Biochemist: The target is the uncharacterized protein pXO2-32/BXB0031/GBAA_pXO2_0031 from Bacillus anthracis, or possibly one domain of it: CGGSSVPYKKDDTYKDSKDNFITITAENEWRVKGSQNSEANYKVESTEYKGDSHSVVAISVKEKINGSDPLLVVNDYHYYILSPRENGFSLTPIGTSHPNSAQWKEFQEGFKGANDKEEFLKKEVANVNKQNIFKKTN

The starting design is a 64-residue minibinder: MTAKELLEALREAIEMVKNGKKVPRDLEAEFSLTPGFGSSVDMTDEEKEEFRRLYKEYVAALAA

Backbone model:
């Protein structure tokens, strides 16, 4: 099967620099706690856009558990490149959940045309400054 | 980053889409992360409502 670089050992917990916590609750589900008592279950779905260690995942809010954050919009998808990092992983945004996004379409065309899928993904990560880096806490 | 900066980024992106321009990935990234993933931006209730309104406008503009 295609390699998965997702660190999803059930019950493992990860934290970013802003005290957002991810707990792996299932193969395709994360519980995410924000620093302001926001909490939600997220659906994390693999896509066909994969390399050896980098992969694109579609992340959306499955259900809200706590908080009134207007950014927790059920069913909005965001595409990220999931990358291995020392003792964790990072998420690099690609675009919005909207299927007509020029960013997502451009990514798909570039990926399909690339001879080395892993190198394509690495270059895309290197070209974006806004990344969430999560490190294992347990 | 501040709530003002976040809202300004979203307004800029909306204007670009409405003018037929492609939104740069770094600009879209400023407001495309969900809270609880990497956002620690403190927003007042008024700023949260404004963000919600603008984000809906952005998605609508992308679909047009």
């Amino acid at each position: 099967c295609g390699g998965s670089s997702v660190p999803y050992k059930k019950d493992d917990t990860y934290k970013d620099s802003k005290d957002n916590f991810i707990t792996i609750t299932a193969e395709n589900e994360w519980r995410v706690k924000g620093s302001q008592n926001s909490e939600a279950n997220y659906k994390v779905e693999s896509t066909e856009y994969k390399g050896d260690s980098h992969s694109v995942v579609a992340i959306s809010v499955k259900e809200k558990i706590n908080g009134s954050d207007p950014l927790l919009v059920v069913n909005d998808y965001h595409y990220y490149i999931l990358s291995p990092r020392e003792n964790g992983f990072s998420l690099t945004p690609i675009g919005t959940s909207h299927p007509n996004s020029a960013q997502w379409k451009e990514f798909q065309e570039g990926f399909k045309g690339a001879n080395d899928k892993e190198e394509f993904l690495k270059k895309e990560v290197a070209n974006v400054n806004k990344q969430n880096i999560f490190k294992k806490t347990n | 980053m501040t709530a003002k900066e976040l809202l300004e980024a979203l307004r800029e992106a909306i204007e670009m889409v409405k003018n037929g321009k492609k939104v740069p990935r770094d600009l879209e990234a400023e407001f495309s992360l969900t809270p609880g993933f990497g956002s620690s931006v403190d927003m007042t209730d008024e700023e949260k409502e404004e963000f919600r309104r603008l984000y809906k406008e952005y998605v609508a503009a992308l679909a047009a």

How does it sit?

Structural biologist: Every structure and outcome here is predicted by computer, not measured in a lab. The binder's K22, R25 and E30, in and just before helix 2, form salt bridges with target E106, E124 and K130. Helix 3 rests against target P70, L71 and H98.

Biochemist: The first round swaps a charge in the binder's helix 3, E49K. What happens?

Structural biologist: It ranks slightly higher and becomes the running best. E49 has no steady contact, whereas lysine lies against target P70. Binder K48 also reaches target D69, so a less negative surface may suit this acid-bearing loop.

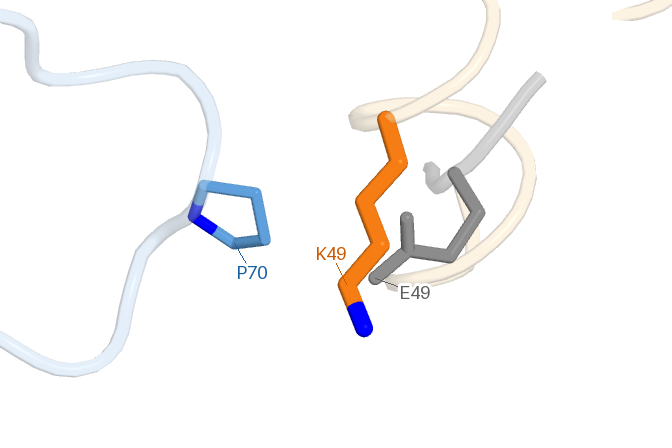
E49K beside target P70, with the old side chain gray, the new one orange and target residues blue. Here and below, any dashes link polar atoms that lie close in one sampled model; a bond that most other predictions lack is treated as absent in the text.

Biochemist: What about adding L33N and G36L in helix 2?

Structural biologist: That is expected to be a much stronger binder, and both swaps carry forward. L33 only grazes target Y80 and N132, while asparagine hydrogen-bonds to both and packs against P93. G36 offers little contact, but leucine nestles against target Y42, I59, H78 and Y80, with a backbone hydrogen bond to Y42. Satisfying polar groups and covering a largely aromatic surface could both help, though their contributions can't be separated.

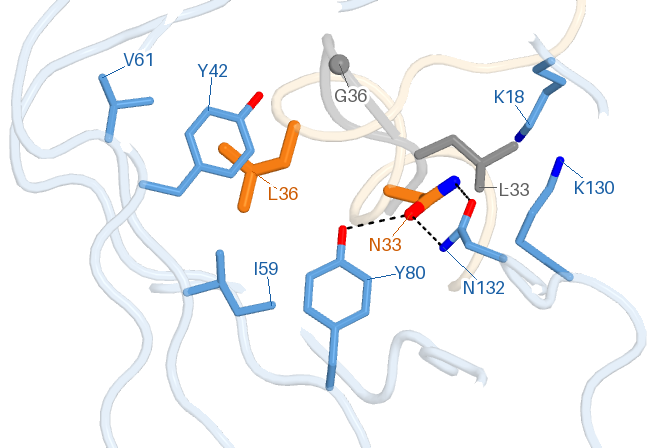
L33N and G36L with target Y42, I59, Y80 and N132, the old binder overlaid on the new pose.

Biochemist: And P35M with F37P, in the same helix?

Structural biologist: The pair ranks far lower and is dropped. Methionine keeps P35's contact with target H78 and adds L71 and L72. Proline at 37 still touches target Y42, but loses the phenylalanine's packing against Y80, L91 and F134. Removing that large ring is a plausible cost, although P35M may contribute.

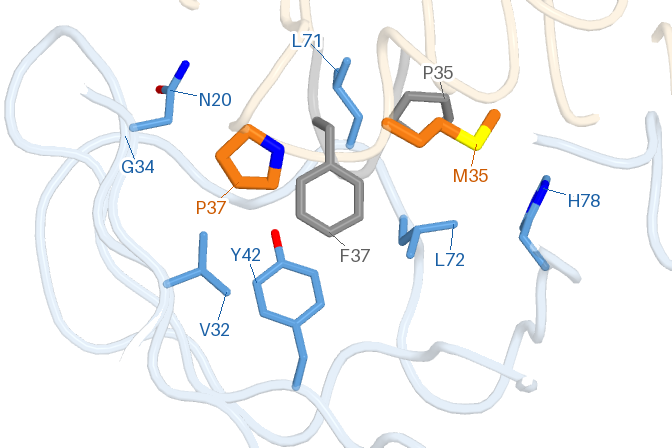
P35M and F37P with target N20, V32, Y42, L71, L72 and H78.

Biochemist: How does R25Q fare, early in helix 2?

Structural biologist: It ranks about level with the running best, so R25 stays. Both side chains lean on target V128, a contact that needs no positive charge.

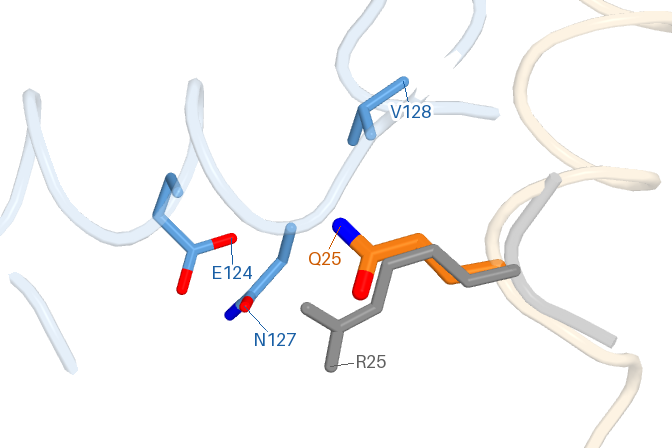
R25Q near target E124, N127 and V128.

Biochemist: The next round pairs D42G in the loop with L62S in helix 3. What follows?

Structural biologist: A much weaker binder is expected, and neither swap is kept. Position 42 only brushes target Q36 either way. L62 packs against target Q103, whereas S62 makes a backbone-to-backbone hydrogen bond with A102. Lost nonpolar packing could be responsible, as could a loop loosened by glycine.

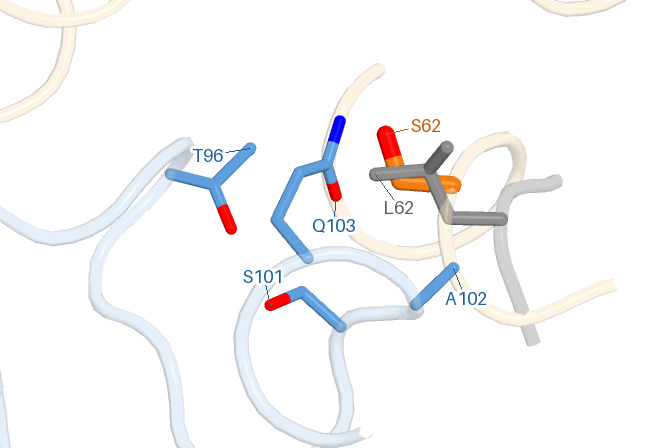
L62S with target T96, S101, A102 and Q103.

Biochemist: Back in helix 2, what do L36Y and F37K do?

Structural biologist: They rank far lower, leaving the running best unchanged. L36 and F37 cover the patch around target Y42 and Y80, but this variant can't be placed reliably, so its contacts are unknown. A bulkier ring and a charged amine may fit that patch poorly.

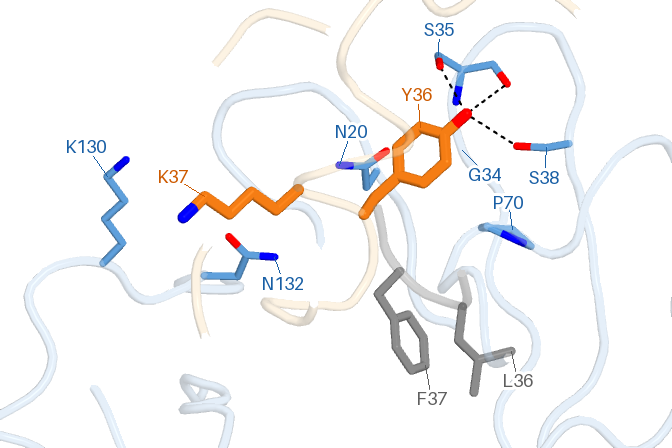
L36Y and F37K with target N20, S35, P70 and N132, the old binder overlaid on the new pose.

Biochemist: And N33Q together with F37M?

Structural biologist: This design also ranks far lower and is set aside. Glutamine keeps the hydrogen bond to target N132 but loses the one to Y80. Methionine retains only Y80 among F37's partners, and the backbone bond to target N20 goes too. Length and shape seem to matter beyond polarity, though either swap could dominate.

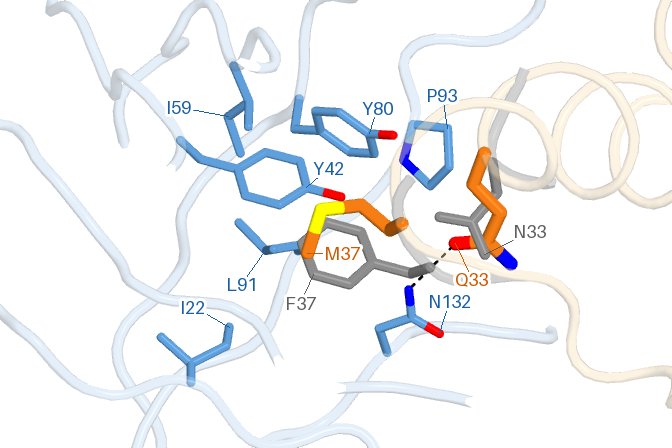
N33Q and F37M with target Y42, Y80, L91, P93 and N132.

Biochemist: What comes of L36G with F37P?

Structural biologist: It is expected to bind much more weakly, so L36 and F37 remain. Its placement is too uncertain for reading new contacts. Presumably glycine and proline can't replace the large side chains lying on target Y42 and Y80, and both can disturb a helix.

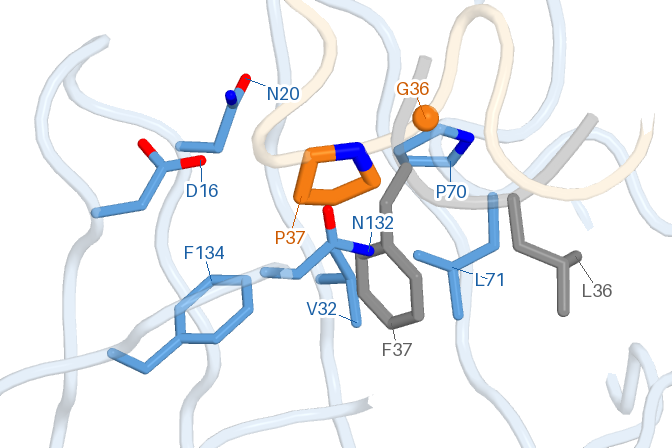
L36G and F37P with target N20, V32, L71, N132 and F134.

Biochemist: How about S39N in the loop, plus Y58L in helix 3?

Structural biologist: The ranking hardly moves, and neither is adopted. S39 skims target K18, while asparagine packs against it. Y58 skims target Q103, while leucine settles on T96. Closer contact at these spots brings no apparent net benefit.

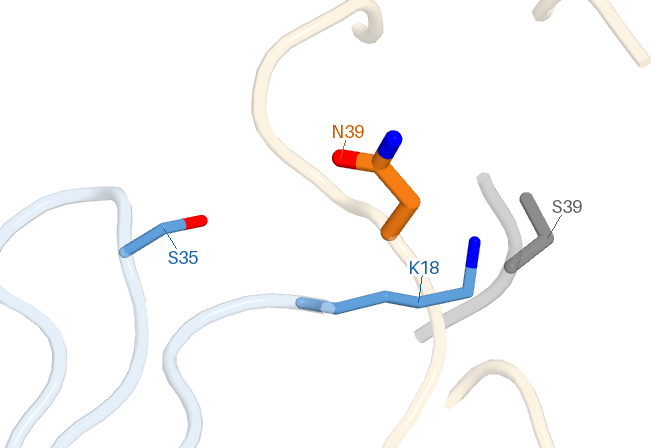
S39N beside target K18 and S35.

Biochemist: What does E28I do in helix 2?

Structural biologist: It ranks about the same, so E28 stays. Isoleucine preserves the packing against target Q103 but can't make glutamate's hydrogen bond to it, which suggests that bond is dispensable.

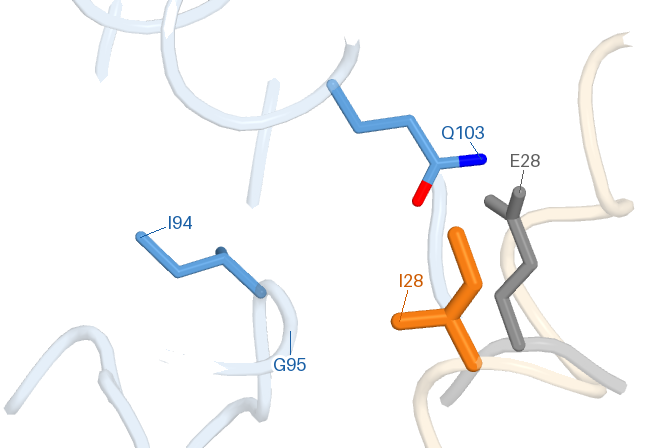
E28I with target I94, G95 and Q103.

Biochemist: And a round with L36I in helix 2 and V41T in the loop?

Structural biologist: That ranks higher and becomes the running best. Isoleucine keeps the backbone bond to target Y42 and the packing against Y42, H78 and Y80, but gives up I59. Binder F37 newly reaches target I22. T41 grazes target S35, where valine has no steady partner. Isoleucine's branching might help the neighboring ring settle, but the contacts don't establish which swap helps.

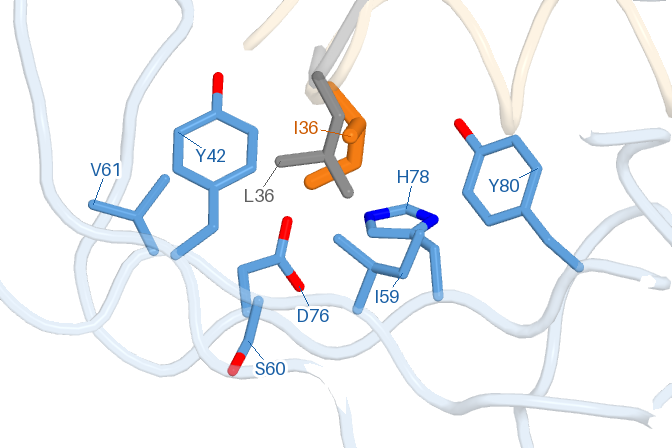
L36I with target Y42, I59, H78 and Y80.

Biochemist: On that design, what does S39N do alone?

Structural biologist: Its rank is essentially unchanged, and serine is retained. S39 lightly touches target D69 and L71. Asparagine extends toward others, including target N20 and Y42, without engaging any firmly.

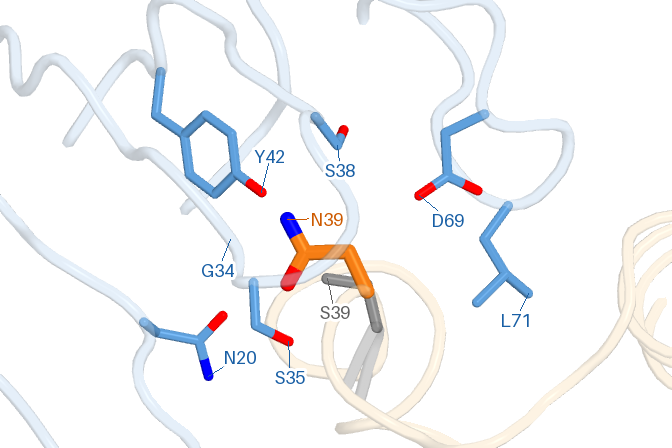
S39N near target N20, Y42, D69 and L71.

Biochemist: What about S32G, in the middle of helix 2?

Structural biologist: It is expected to be a far weaker binder, so S32 stays. Serine packs against target G95 and hydrogen-bonds to its backbone, while its own backbone bonds to target H78. Glycine trades all that for a backbone bond to target Y80, and binder A29 and N33 lose their packing against target P93. The small hydroxyl side chain probably helps seat the helix, and glycine may also make it less stable.

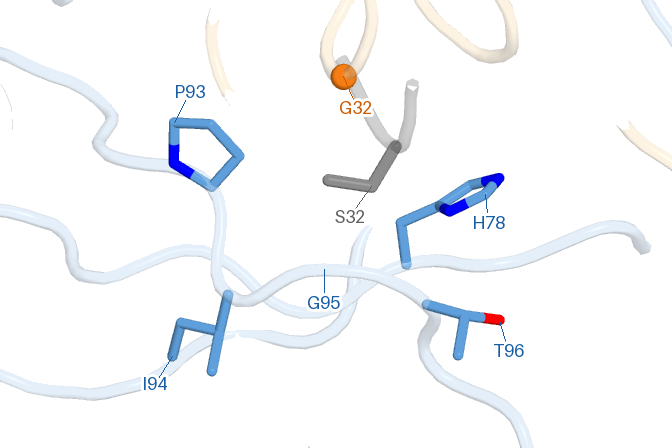
S32G with target H78, P93, G95 and T96.

Biochemist: And R25Q on the current running best?

Structural biologist: Again it ranks about level and isn't kept. Here arginine has a salt bridge with target E124 and a hydrogen bond to Q103, while glutamine preserves only the packing against V128. Those polar links seem to add little, or new backbone bonds elsewhere compensate.

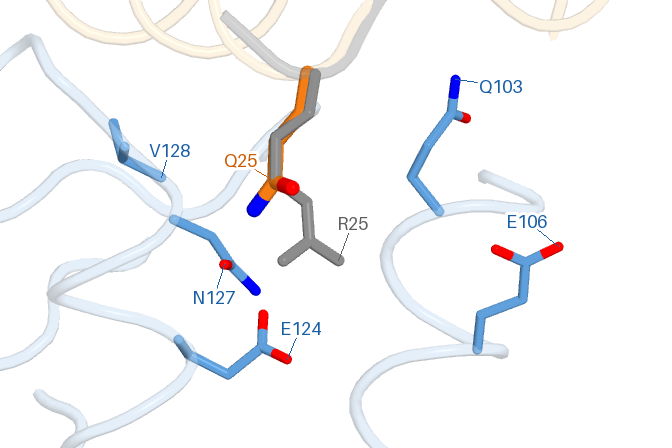
R25Q with target Q103, E124 and V128.

Biochemist: Which design is best overall?

Structural biologist: The one carrying L33N, G36I, V41T and E49K relative to the start. It ranks far higher than the starting design, and its interface is confidently predicted: MTAKELLEALREAIEMVKNGKKVPRDLEAEFSNTPIFGSSTDMTDEEKKEFRRLYKEYVAALAA

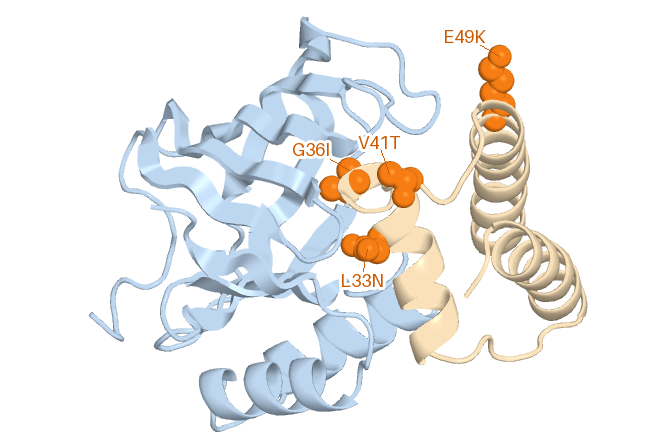
The whole final complex, with the target pale blue, the binder pale orange and side chains that differ from the start as orange spheres.

Biochemist: So what does this target want from a binder?

Structural biologist: The predictions favor a close hydrophobic fit between helix 2 and the target's strands. That means a branched aliphatic residue at binder position 36, against target Y42, H78 and Y80, and phenylalanine at 37, reaching target I22, I59, L91 and F134. Beside these they favor short hydrogen-bonding side chains: serine at 32 for target G95, and asparagine at 33 for target Y80 and N132. In helix 3, lysine at 49 is slightly preferred to glutamate beside target P70.

Binder positions 25, 28, 39 and 58 tolerate the swaps tried. The predictions argue against glycine at 32 and against combining D42G with L62S. They also counsel keeping F37, since every design without it ranks far lower, although each of those carries a second swap.